Engineer: The target is a Nif11 domain/cupin domain protein: MTANFFTDFPTDAQNGASETFETVVAQPNVRIERIISTGQSSPPNFWYCQAQSEWVMVVQGCAGLQFDEQDDVLILRTGDFVNIPAQRKHRVAWTDSSGPTIWLAVHYGNIEKKGVF

The starting nanobody is: QVQLQESGGGLVQAGGSLRLSCTTSGFTSDRVVLSWFRQAPGEEREFVGAIMRSGGSTYYADSVKGRFTISRDNAKNTFYLQMNSLKTEDTAVYYCAAGETGRFPKVDPDAYNYWGQGTQVTVSS

Modelled complex:
Amino acid sequence: MTANFFTDFPTDAQNGASETFETVVAQPNVRIERIISTGQSSPPNFWYCQAQSEWVMVVQGCAGLQFDEQDDVLILRTGDFVNIPAQRKHRVAWTDSSGPTIWLAVHYGNIEKKGVF
Amino acid sequence: QVQLQESGGGLVQAGGSLRLSCTTSGFTSDRVVLSWFRQAPGEEREFVGAIMRSGGSTYYADSVKGRFTISRDNAKNTFYLQMNSLKTEDTAVYYCAAGETGRFPKVDPDAYNYWGQGTQVTVSS
Repeated sequence: MTANFFTDFPTDAQNGASETFETVVAQPNVRIERIISTGQSSPPNFWYCQAQSEWVMVVQGCAGLQFDEQDDVLILRTGDFVNIPAQRKHRVAWTDSSGPTIWLAVHYGNIEKKGVF
Repeated sequence: QVQLQESGGGLVQAGGSLRLSCTTSGFTSDRVVLSWFRQAPGEEREFVGAIMRSGGSTYYADSVKGRFTISRDNAKNTFYLQMNSLKTEDTAVYYCAAGETGRFPKVDPDAYNYWGQGTQVTVSS
């Protein structure tokens, strides 16, 4: 069975207050998901981190990503990717509000039982 | 099944402090946002603050910044709301809420799927 990252969006994806997350692959130490953003961003001074590393690419659209020890916002355009090490604090500074931004995210690495379900 | 239970509410004088606890269970994802809301009589639920279960920053409503602190103890599956410098306008039923909202919290109560039963906080003058 084949699928396409640019089709079959959930009903709420274009109008929701939150980003849409869909799991494509789930294995003990790898999770691959599609993320759809339509202008959502992190609240001021909010930082996010997680137990696994995350390799993430913008496959369509545009977004700004910021790491907690850096002043500059990294602009990710279609085809751009970045690897976010485990526990590295970051935030979504902005996502394009004029159209959807589609992300391919790959979470990988061993999960310590103490830090994640 | 996801469950949340608040405790620690009570009567306190203005200027005082109180700590609320929310015991959690049944989560299947690390993309869980735990939030505190409050509701005064005749009012809609108001966002107080939030934390990601996996870690990262806390986020607060402007009305409580600098006075309230959210923390977590993942070993105990418990999250806390430390309320300092309490004012009479902080009187409300406080709710713990959880949702799978992704990379940052939402202030809209409709974004949260699971709710505790609430605990009363009364601040007297």

How does it sit?

Analyst: All structures and binding effects here are computed, not measured. Numbering runs sequentially along each chain, not by an antibody scheme. The binder's CDR2 lies along target Phe46 to Cys49. CDR3 pairs with target Glu19 and covers the Gln40 to Pro43 loop, while CDR1 reaches target Phe21, Glu33 and Phe117.

Engineer: Binder Arg31, in CDR1, touches target Phe21 and forms a salt bridge with Glu33, close to the target's own Arg31. Is binding preserved with Arg31Tyr?

Analyst: No, predicted binding is reduced, and no reliable pose emerges. Losing the salt bridge probably outweighs any relief from charge repulsion.

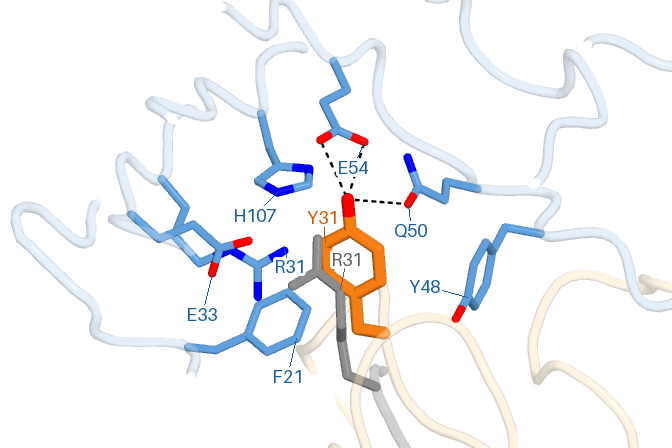
Arg31Tyr near target Phe21, Arg31 and Glu33, with the old side chain gray, the new one orange and target residues blue. Each close-up shows one of several predicted models, with close polar atoms joined by dashes; the text counts only contacts that most of the models share.

Engineer: In CDR3, Arg103 pairs with target Glu19 and rests against Phe21, Tyr48, Val92 and Trp103. Does Arg103Tyr improve on the parent sequence?

Analyst: No, it is predicted to be a large step backward. The pose is uncertain, but a neutral ring cannot supply the salt bridge, which may explain the loss.

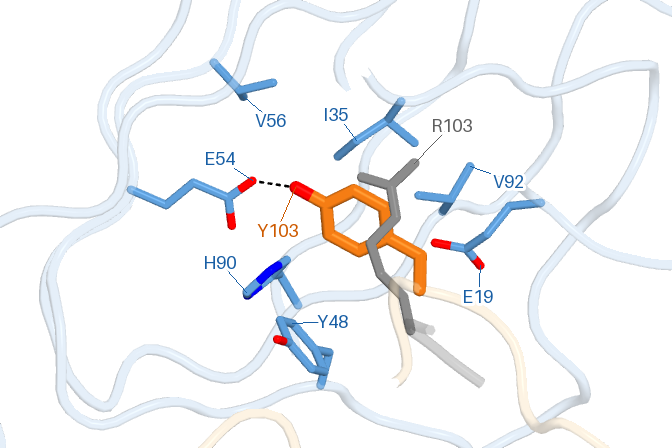
Arg103Tyr near target Glu19, Tyr48 and Val92.

Engineer: Gly55 in CDR2 grazes target Cys49. If we make Gly55Leu, do we lose affinity?

Analyst: Yes, predicted affinity falls. With no dependable pose, I can only suggest that leucine is too bulky here.

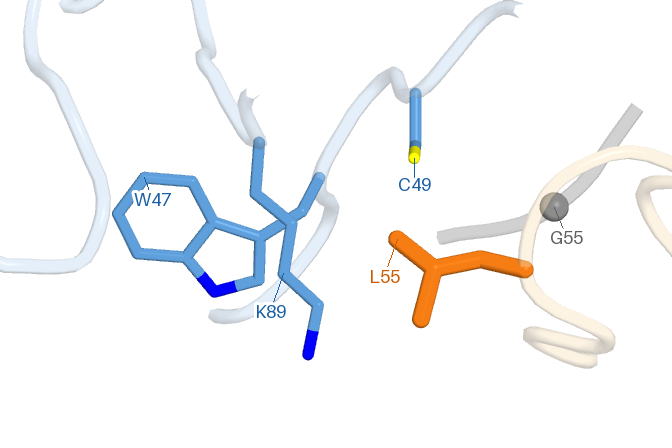
Gly55Leu near target Trp47, Cys49 and Lys89.

Engineer: Asp110 in CDR3 has no lasting target contact. Is Asp110Ser a gain or a loss?

Analyst: Seemingly a wash in the predictions, so the parent sequence stays. Serine doesn't engage the target either, and binder Phe27 loses contact with target Phe117 at no evident cost.

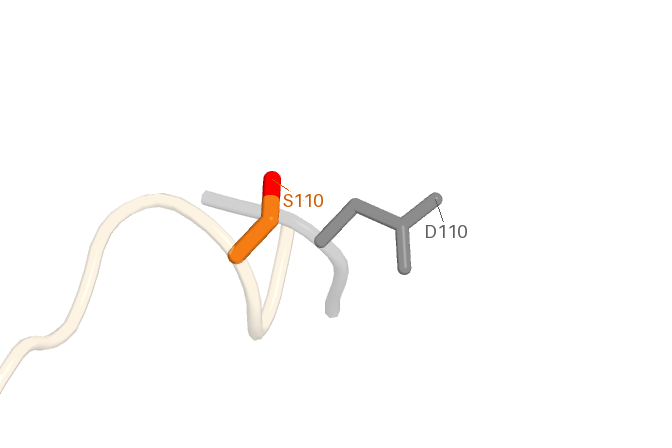
Asp110Ser, with no target residue close enough to draw.

Engineer: Back at binder Arg103, the partner of target Glu19, is Arg103Phe expected to enhance or reduce affinity?

Analyst: It is expected to reduce it, though less than tyrosine does. The missing charge is again the likely cause, but without a trustworthy pose the difference between the rings is unexplained.

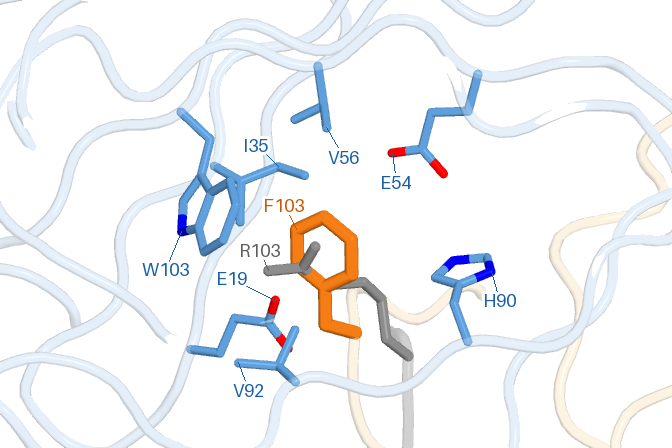
Arg103Phe near target Glu19, Val92 and Trp103.

Engineer: Ser57 in CDR2 lies against target Phe46 and Trp47, hydrogen-bonding to the Trp47 backbone. Would Ser57His make a stronger or weaker candidate?

Analyst: Weaker, the prediction suggests, with its placement unresolved. Histidine may be too large to make the same close backbone bond.

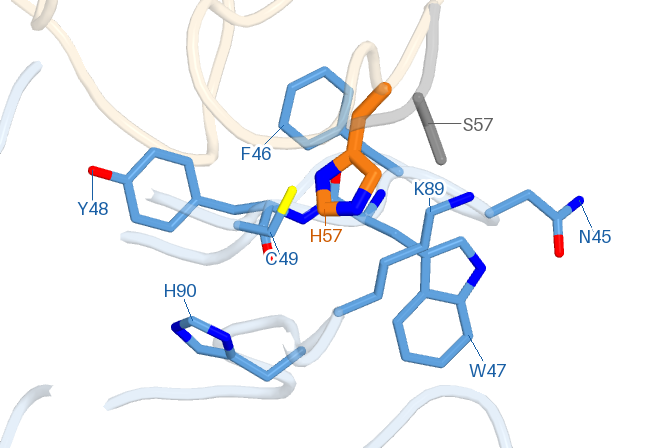
Ser57His laid onto the parent's pose, near target Phe46 and Trp47.

Engineer: Ser54, also in CDR2, hydrogen-bonds to the backbone of target Cys49. Does binding survive Ser54Leu?

Analyst: Yes, predicted binding is essentially preserved. Leucine gives up the bond and meets target Val116, perhaps an even trade. The replacement is not carried forward.

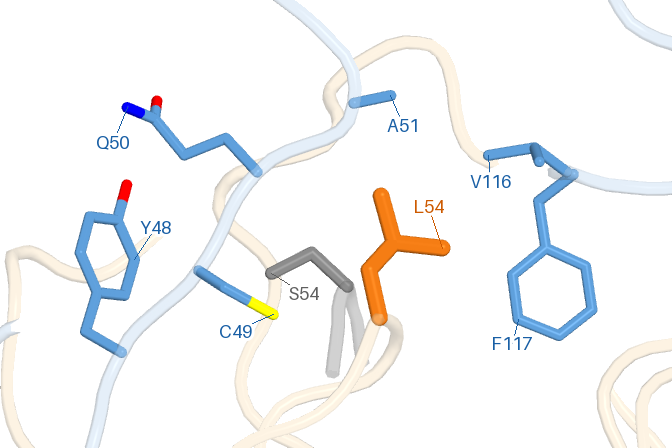
Ser54Leu near target Cys49 and Val116.

Engineer: Is Gly55Phe, at the binder glycine that skims target Cys49, an improvement on the parent sequence?

Analyst: No, it is a predicted step backward, with no settled pose. As with leucine, a large hydrophobic group probably fits poorly.

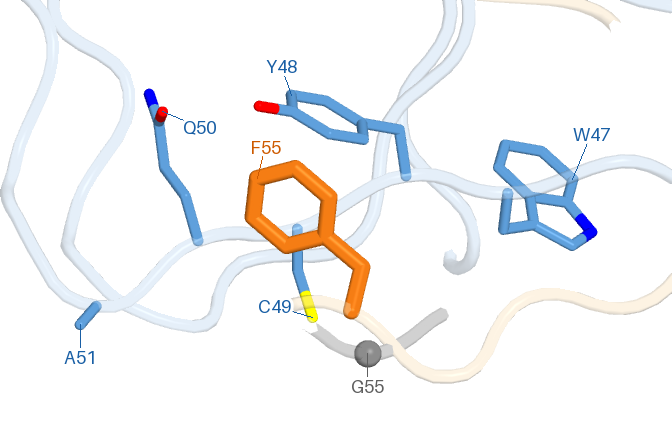
Gly55Phe laid onto the parent's pose, near target Trp47, Cys49 and Gln50.

Engineer: Met52 in CDR2 nestles against target Phe46 and Tyr48. Does Met52Leu cost affinity?

Analyst: Yes, computed affinity falls. The new contacts are uncertain, but branched leucine may follow those rings less well than flexible methionine.

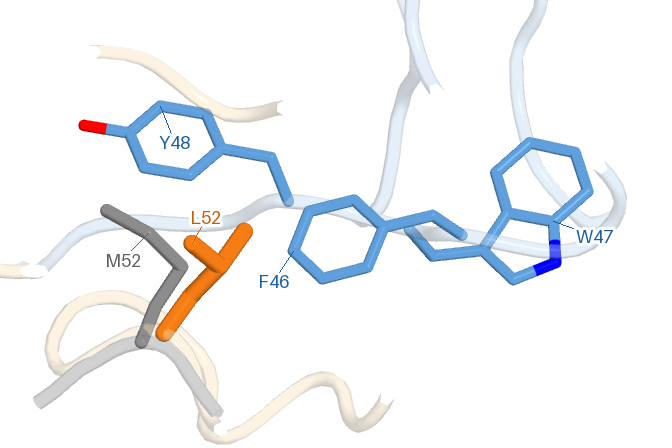
Met52Leu laid onto the parent's pose, near target Phe46 and Tyr48.

Engineer: Arg103Gln puts an amide where the binder's arginine meets target Glu19 and the nearby aromatics. Gain or loss?

Analyst: Seemingly a large loss in modelled binding, without a reliable pose. All three neutral replacements fare worse, suggesting that the site depends on arginine's charge and reach.

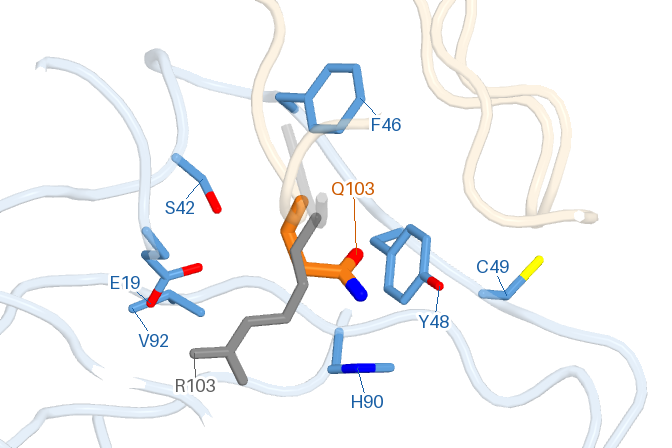
Arg103Gln laid onto the parent's pose, near target Glu19, Tyr48 and Val92.

Engineer: Ser57Leu replaces the binder serine bonded to the backbone of target Trp47. Is that affinity-enhancing or affinity-reducing?

Analyst: It is expected to be strongly reducing. No clear pose emerges, but leucine adds bulk and, unlike histidine, has no side-chain hydrogen bonding, which could explain the steeper drop.

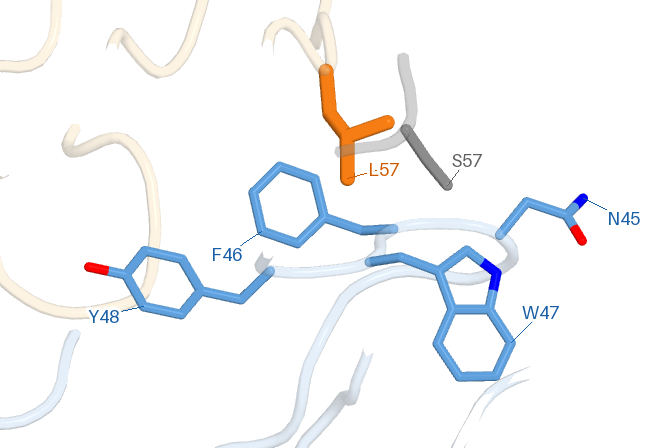
Ser57Leu near target Asn45, Phe46 and Trp47.

Engineer: Thr28 in CDR1 makes no persistent target contact. Is Thr28Met a stronger or weaker candidate?

Analyst: Neither; it is predicted to be about equivalent and isn't kept. Methionine finds no steady partner, and binder Phe27 again loses its contact with target Phe117.

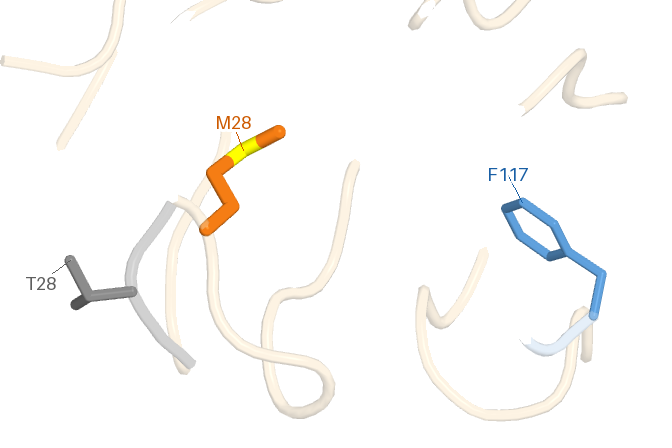
Thr28Met near target Phe117.

Engineer: Gly102 in CDR3 just brushes target Phe21 and Tyr48. Is binding preserved with Gly102His?

Analyst: Preserved and improved in the prediction, so this becomes the parent sequence. Histidine lies against target Phe21, and its backbone hydrogen-bonds to Tyr48. These additions plausibly outweigh binder Arg31 losing its own contact with Phe21.

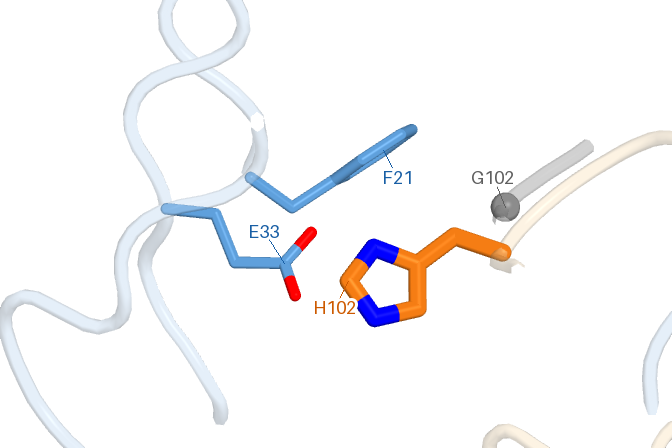
Gly102His near target Phe21 and Glu33.

Engineer: In this parent sequence, binder Gly55 lightly touches target Cys49 and Gln50. Is Gly55Ser an improvement?

Analyst: Yes, a predicted improvement, and it is carried forward with His102. Serine hydrogen-bonds to the backbone of target Trp47 and touches Trp47 and Lys89, while its own backbone bonds to Lys89. A small polar group apparently suits a spot where bulky hydrophobic ones, tried in the earlier parent, do not.

Elsewhere, binder Asp30 and Ser54 bond to the target backbone at Ala51 and Cys49, respectively. Some packing is lost, including binder Phe104 against target Pro43, so the effect may extend beyond the serine.

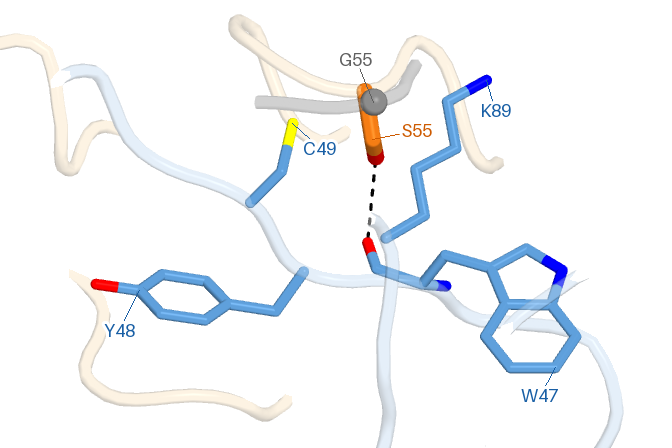
Gly55Ser, with the old binder laid onto the new pose, near target Trp47, Cys49 and Lys89.

Engineer: Ser29 in CDR1 makes only glancing contact with target Phe117. If we make Ser29Asp, do we lose affinity?

Analyst: No, predicted affinity rises greatly, and the replacement is kept. Aspartate forms a salt bridge with target Arg31, and may also offset the repulsion between that residue and binder Arg31. The binder's arginine now rests against target Phe21, Tyr48 and Gln50, while binder His102 loses its contact with Phe21.

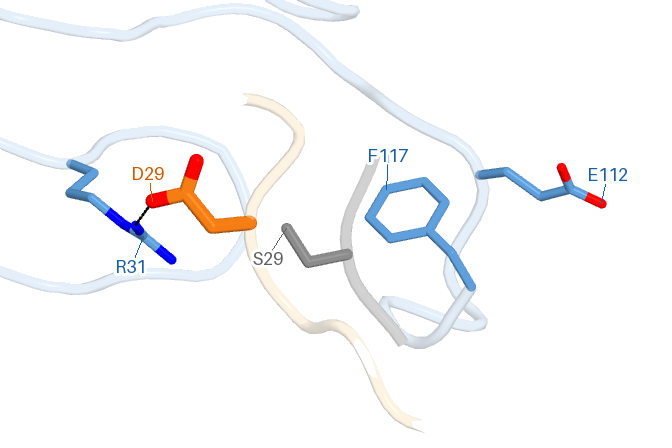
Ser29Asp near target Arg31, Glu112 and Phe117.

Engineer: Which candidate is best overall?

Analyst: The one combining Gly102His, Gly55Ser and Ser29Asp: QVQLQESGGGLVQAGGSLRLSCTTSGFTDDRVVLSWFRQAPGEEREFVGAIMRSSGSTYYADSVKGRFTISRDNAKNTFYLQMNSLKTEDTAVYYCAAGETHRFPKVDPDAYNYWGQGTQVTVSS

Its predicted binding is far better than the starting design's, and its interface is modelled with confidence.

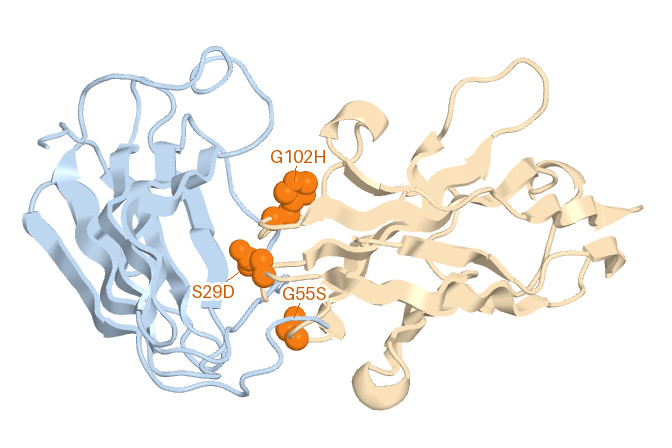
The final complex, with the target pale blue, the binder pale orange and the side chains changed by Ser29Asp, Gly55Ser and Gly102His as orange spheres.

Engineer: What does this target want from a binder?

Analyst: The predictions favor complementary charges: binder Arg103 with target Glu19, binder Arg31 with target Glu33, and binder Asp29 with target Arg31. They also favor small hydroxyl side chains at binder positions 55 and 57 to meet the backbone of target Trp47, methionine at 52 against target Phe46 and Tyr48, and histidine over glycine at 102. Binder Tyr59, Phe104 and Pro105 cover the target loop from Gln40 to Phe46, though no candidate tests them.

The predictions disfavor neutral replacements for Arg103, tyrosine at binder position 31, leucine at 52, and bulk at 55 or 57. The replacements tried at 28, 54 and 110 make little computed difference.